# Reading a minibinder's interface with a Salinivibrio FeoC domain protein

A methionine stands out at this site, sitting on a target helix with an alanine beside it and two aspartates a little earlier in the chain. The target is a transcriptional regulator HTH-type FeoC domain-containing protein from Salinivibrio, and the binder is an 80-residue helical miniprotein.

Target sequence: MILQKLKASVTQAGVISAEALAKEYGLTPDGVDAMMETWIKRGTIVRQCPCQDPADIHYRLAHHNEIHCLSMV

Starting binder: SSEELRKRLAIAILKLALFLAKENPDKEISKEVFEDIMEIVKDEDVSLDRLRRLGKFILRFAKSEEAKELREELEEILNQ

Modelled complex:
């Protein structure tokens, strides 16, 4: 499952960009972010440094005190 | 209604993802992507905005003549 691979890559890197994930798996940054919504909605991954350019979006694992259900707008 | 559009978009994405999962003979990663997209769009809680993003994304893989009908169907819905 690519969703599990995306999560594993975030775990291994600590912090990683949508661009880096896209290059690793042969995807696009916007496609990665659209798929990553699964983990972000669950609160297990946090978007770090929300930016105008989708390629510059970074992801990290949520800390214990950050885990929550989040509605994305 | 936006619920009708969401359902139409989800179905169109599902059809194309299924086709691409069968058509793409090279890397397992491509099939895994399409299978995960199929699971995402089956969720009734998926927003219209996320479906539009996934639709635009999956169209990048639909370049063959065999995919033409499914590509055009999805493109038509995305323009609504």
């Amino acid at each position: 499952m690519i969703l599990q691979k995306l999560k594993a890559s975030v775990t291994q890197a600590g912090v990683i960009s949508a661009e880096a994930l896209a290059k690793e798996y042969g995807l696009t940054p916007d496609g990665v972010d659209a798929m990553m919504e699964t983990w972000i909605k669950r609160g297990t991954i946090v978007r770090q440094c929300p930016c105008q350019d989708p390629a510059d979006i970074h992801y990290r694992l949520a800390h214990h005190n950050e885990i929550h259900c989040l509605s994305m707008v | 209604s936006s619920e009708e559009l969401r359902k139409r978009l989800a179905i169109a994405i599902l059809k194309l993802a299924l086709f691409l999962a069968k058509e793409n003979p090279d890397k397992e990663i491509s099939k895994e992507v399409f299978e995960d997209i199929m699971e995402i769009v089956k969720d009734e809680d998926v927003s219209l905005d996320r479906l539009r993003r996934l639709g635009k994304f999956i169209l990048r893989f639909a370049k063959s003549e065999e995919a033409k009908e499914l590509r055009e169907e999805l493109e038509e819905i995305l323009n609504q």

The binder's helix 2 lies against the target's N-terminal residues, while helix 3 faces the target's L27 to T38 stretch, which includes that methionine, M35. Each step mutates the parent sequence, meaning the best binder so far. All structures and binding outcomes here are computed predictions, not measurements.

## Step 1: R53W

The binder's R53, on helix 3, forms salt bridges with the target's D30 and D33 and packs against D33 and A34, though it also sits near the target's like-charged R47. For R53W, the predicted change in binding is a large decrease.

The variant has no reliable bound structure. Tryptophan is bulky and neutral, so it probably leaves the aspartates without their countercharge.

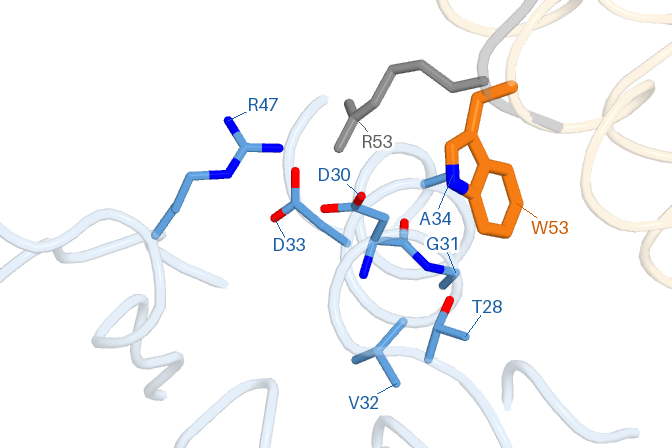
R53W near the target's D30, D33, A34 and R47, with the old side chain gray, the new one orange and target residues blue. In every panel, a dashed line is a polar contact in that particular model; the description keeps to bonds found in a majority of the models.

## Step 2: L54Y

Next along helix 3, the binder's L54 rests on the target's A34. We'd expect L54Y to bind much more weakly than the parent sequence.

No dependable complex emerges. A large, hydroxyl-tipped ring may simply not fit where leucine meets the alanine.

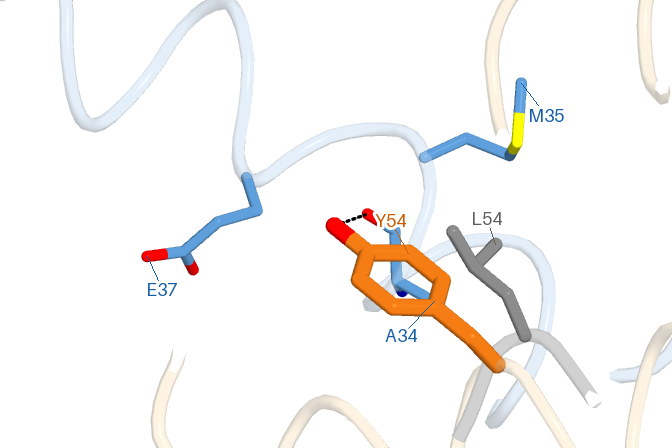
L54Y beside the target's A34, M35 and E37.

## Step 3: R50L

The binder's R50, also on helix 3, hydrogen-bonds to the target's T38 and to the backbone of A34 and M35, and lies against E37. Were the binder to take on R50L, the predicted result would be a large loss of binding.

Its placement on the target becomes uncertain. Leucine's side chain cannot donate hydrogen bonds, which is the likely problem.

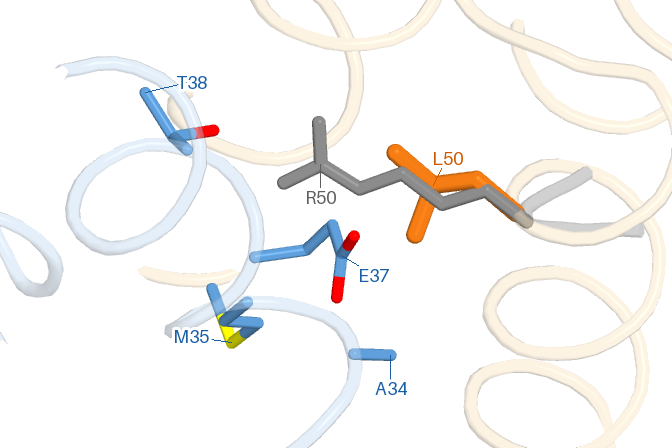
R50L with the target's A34, M35, E37 and T38.

## Step 4: R50M

Methionine, long and flexible, now replaces the arginine that bonds to the target's A34, M35 and T38. The modelled outcome of R50M is a steep loss of binding.

Again there is no trustworthy structure, suggesting that reach cannot substitute for arginine's charged, hydrogen-bonding tip.

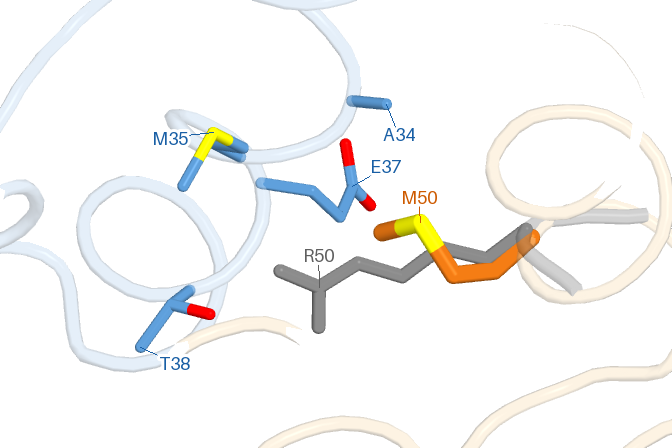
R50M facing the target's A34, M35, E37 and T38.

## Step 5: R50V

Here the same arginine, with its bonds to the target's backbone and T38, gives way to a short, branched valine. All told, the R50V variant is predicted to bind far more weakly.

It too lacks a convincing docked arrangement. Hydrophobic residues of different shapes all fare badly, pointing to the missing polar interactions.

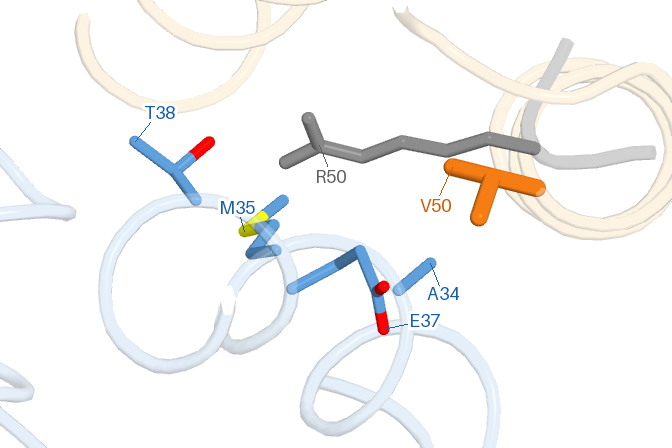
R50V alongside the target's A34, M35, E37 and T38.

## Step 6: K7R and I37V

The binder's K7, on helix 1, has no lasting target contact, and its I37, on helix 2, only grazes the target's M35. The predicted change for the pair is an increase in binding, and both mutations enter the parent sequence.

R7 stays off the target, but V37 now packs against M35, as does the binder's F57. The binder's I40 loses touch with the target's L3. The smaller valine may let the helices settle around the methionine, although neither mutation is tested alone, so neither can take the credit.

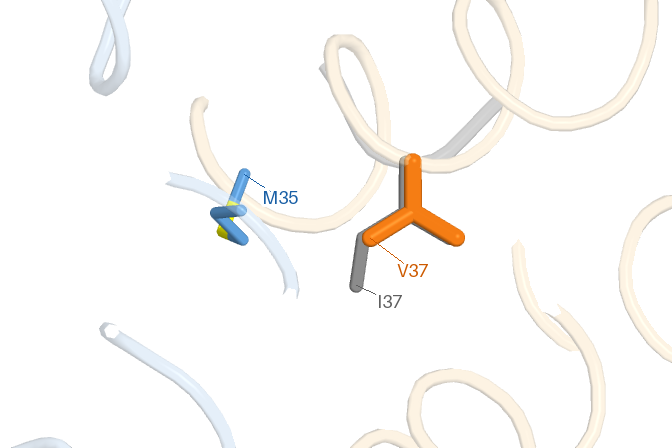
I37V next to the target's M35.

## Step 7: F57L

On helix 3, the binder's F57 covers the target's L27, G31 and M35. We'd expect F57L to bind more strongly than the parent sequence, so it is carried forward.

Leucine keeps the same partners. On helix 2, the binder's I29 now reaches the target's K5, and its E32 gains hydrogen bonds to the backbone of M1 and I2. Plausibly, a smaller hydrophobic residue fills this patch while letting the neighboring helix sit closer.

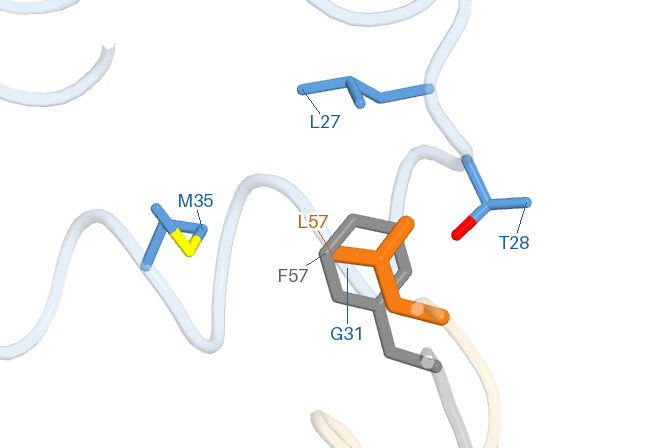
F57L among the target's L27, T28, G31 and M35.

## Step 8: K15R and D26G

Neither the binder's K15, on helix 1, nor its loop residue D26 holds a steady contact with the target. Were the binder to take on K15R and D26G, predicted binding would hardly change, and the parent sequence stays.

The new residues also remain clear of the target, which probably explains the tie.

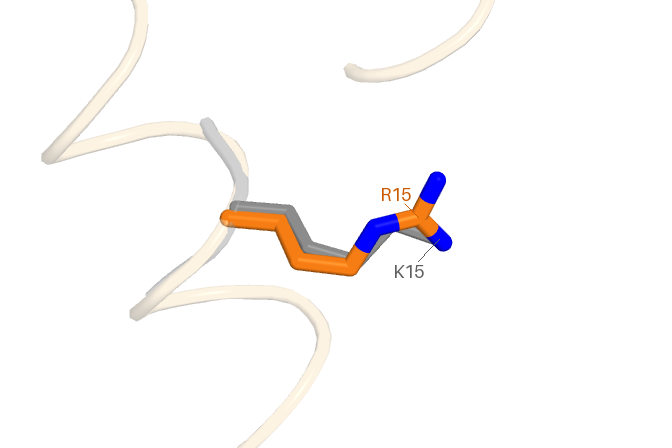
Close-up of K15R, with no target residue near enough to draw.

## Step 9: F34A

The binder's F34 is on helix 2 but makes no consistent target contact. The computed outcome of F34A is no real change in binding, and it is not kept.

The alanine makes no contact either, yet others shift. The binder's I40 regains the target's L3, and its E44 packs against and hydrogen-bonds to T38. Meanwhile, the binder's I29 loses K5 and its E32 loses M1. These gains and losses may roughly cancel.

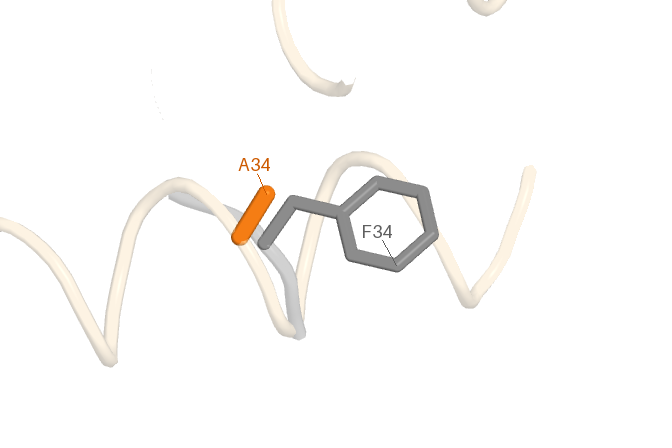
Close-up of F34A, with no target residue in drawing range.

## Step 10: E32L and R50I

The binder's E32 forms a salt bridge with the target's K5, packs on M1 and bonds to the backbone of M1 and I2. Its R50 still bonds to the target's A34, M35 and T38. All told, the double variant is predicted to bind far more weakly, and it is dropped.

L32 merely rests against K5, and I50 against A34 and E37, so the polar links at both positions vanish. The binder's L54 and L57 also lose the target's M35, and its R53 stops packing on D33. Given the earlier R50 variants, R50I could account for the loss, but E32L's share is unknown.

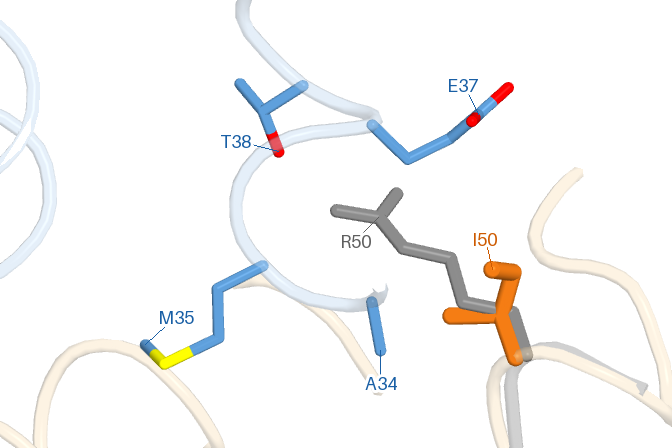
R50I near the target's A34, M35, E37 and T38.

## Step 11: E35M

The binder's E35, on helix 2, has no regular partner on the target. For E35M, the predicted change in binding is essentially none, so the parent sequence stands.

The new methionine finds no partner either, and added hydrophobicity presumably offers little without something to pack against.

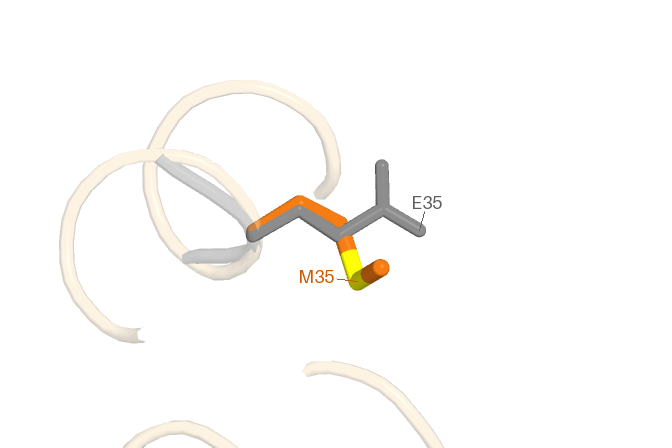
Close-up of E35M, with no target residue close enough to show.

## Step 12: L54N

In the current parent sequence, L54 touches both A34 and M35 of the target. We'd expect L54N to bind much more weakly, and it is discarded.

The complex can no longer be placed with confidence. Asparagine is near leucine in size but polar. Taken with L54Y, this suggests that the spot needs both moderate size and a nonpolar surface.

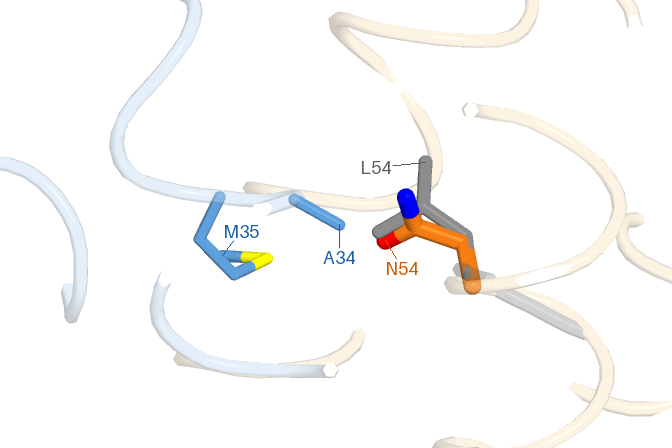
L54N, overlaid on the earlier design's pose, by the target's A34 and M35.

## Step 13: V33A

The binder's V33, on helix 2, sits against the target's I2 and L27. Were the binder to take on V33A, we'd predict about the same binding, so valine stays.

Alanine only brushes the target's I2, L27 and M35. The binder's I29 loses K5, and its E32 loses the backbone bonds to M1 and I2. The contacts don't explain why this costs so little.

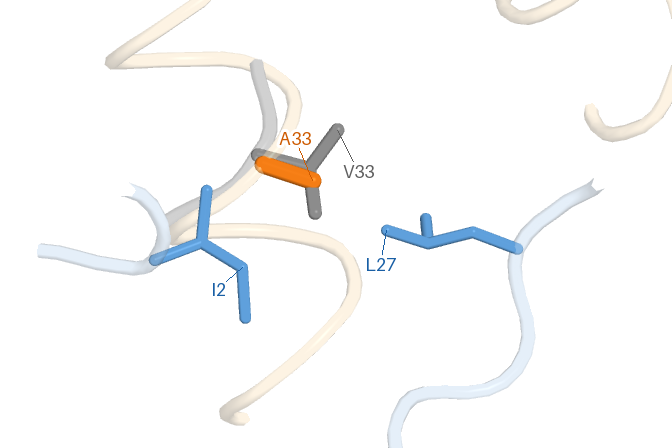
V33A with the target's I2 and L27.

## Step 14: N24G and K63Q

The binder's N24 and K63 lie in loops, without stable target contacts. The predicted outcome of N24G with K63Q is no real change in binding, and neither is adopted.

Both replacements stay away from the target. The binder's E32 again loses its backbone bonds to the target's M1 and I2, hinting that those bonds are dispensable.

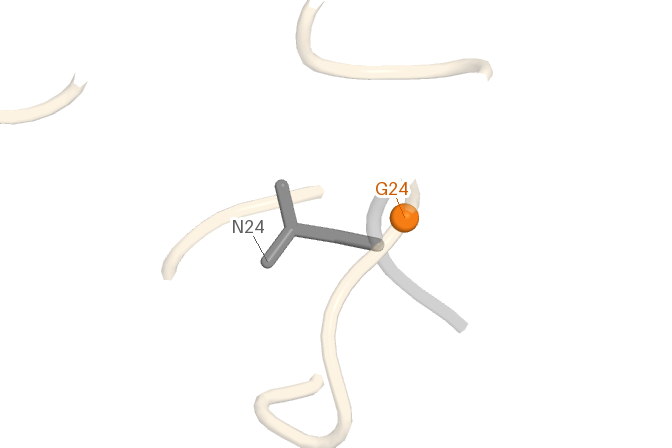
Close-up of N24G, with no target residue nearby to draw.

## Step 15: K31Y

The binder's K31, on helix 2, does not steadily engage the target. All told, K31Y is predicted to bind no differently, leaving the parent sequence unchanged.

The tyrosine picks up no contact, and the binder's V33 slips off the target's L27, apparently at little cost.

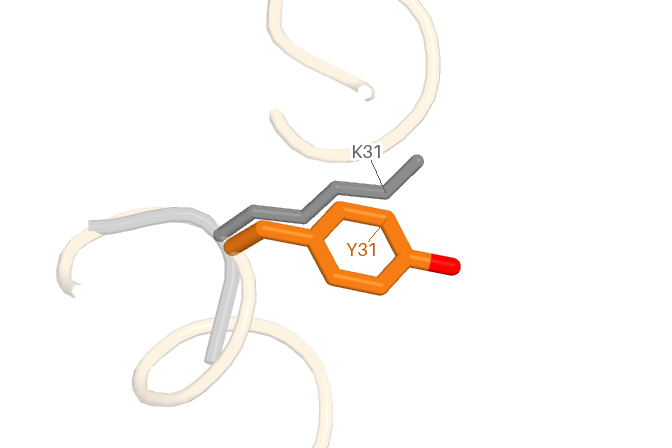
Close-up of K31Y, with no target residue within range.

## Step 16: R60S

The binder's R60, on helix 3, leans on the target's loop residue T28. For R60S, the predicted change in binding is negligible, and it is not retained.

Serine gives up that contact. This arginine has no salt bridge or hydrogen bond to the target, which may be why it matters less than R50 or R53.

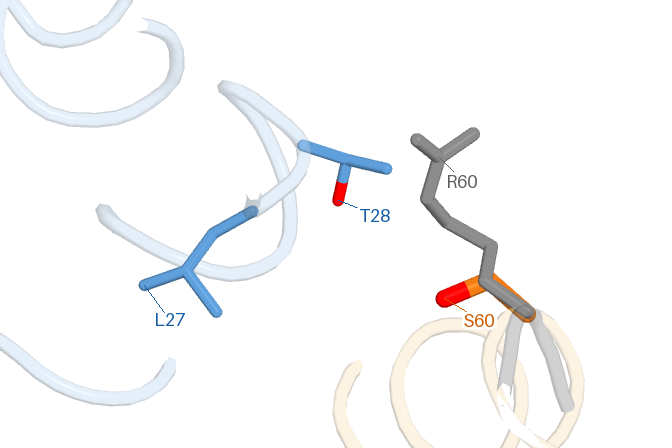
R60S near the target's L27 and T28.

## The resulting design and what the target wants

The best design overall comes from step 7 and carries K7R, I37V and F57L. It has a confidently modelled interface and is predicted to bind far more strongly than the starting binder.

Final binder: SSEELRRRLAIAILKLALFLAKENPDKEISKEVFEDVMEIVKDEDVSLDRLRRLGKLILRFAKSEEAKELREELEEILNQ

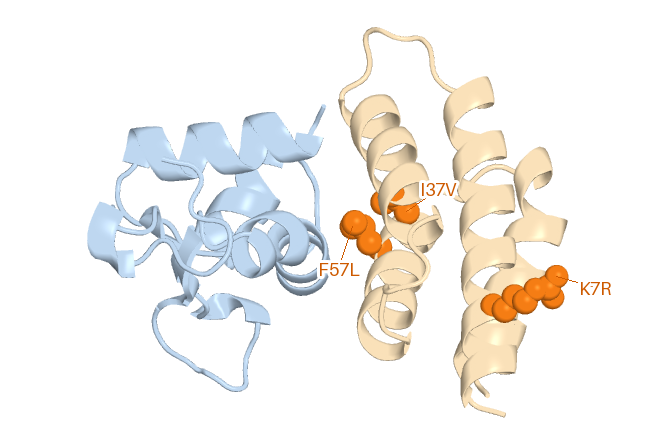
The final complex, with the target pale blue, the binder pale orange and side chains that differ from the start as orange spheres.

The predictions favor a pair of arginines on the binder's helix 3: R50 to hydrogen-bond with the target's T38 and the A34 and M35 backbone, and R53 to pair with D30 and D33. Around the target's M35, they favor modest aliphatic side chains, with leucine at binder positions 54 and 57. Valine at 37 fits that picture, though it is only tested together with K7R.

On helix 2, the binder's D36 bonds to the backbone of the target's I2 and L3, and its E32 pairs with K5, but neither is mutated alone. Binder positions 33 and 60 tolerate smaller residues, and mutations away from the interface generally bring no predicted gain. The things to avoid, going by these predictions, are hydrophobic replacements for R50, tryptophan at 53, and a bulky or polar residue at 54.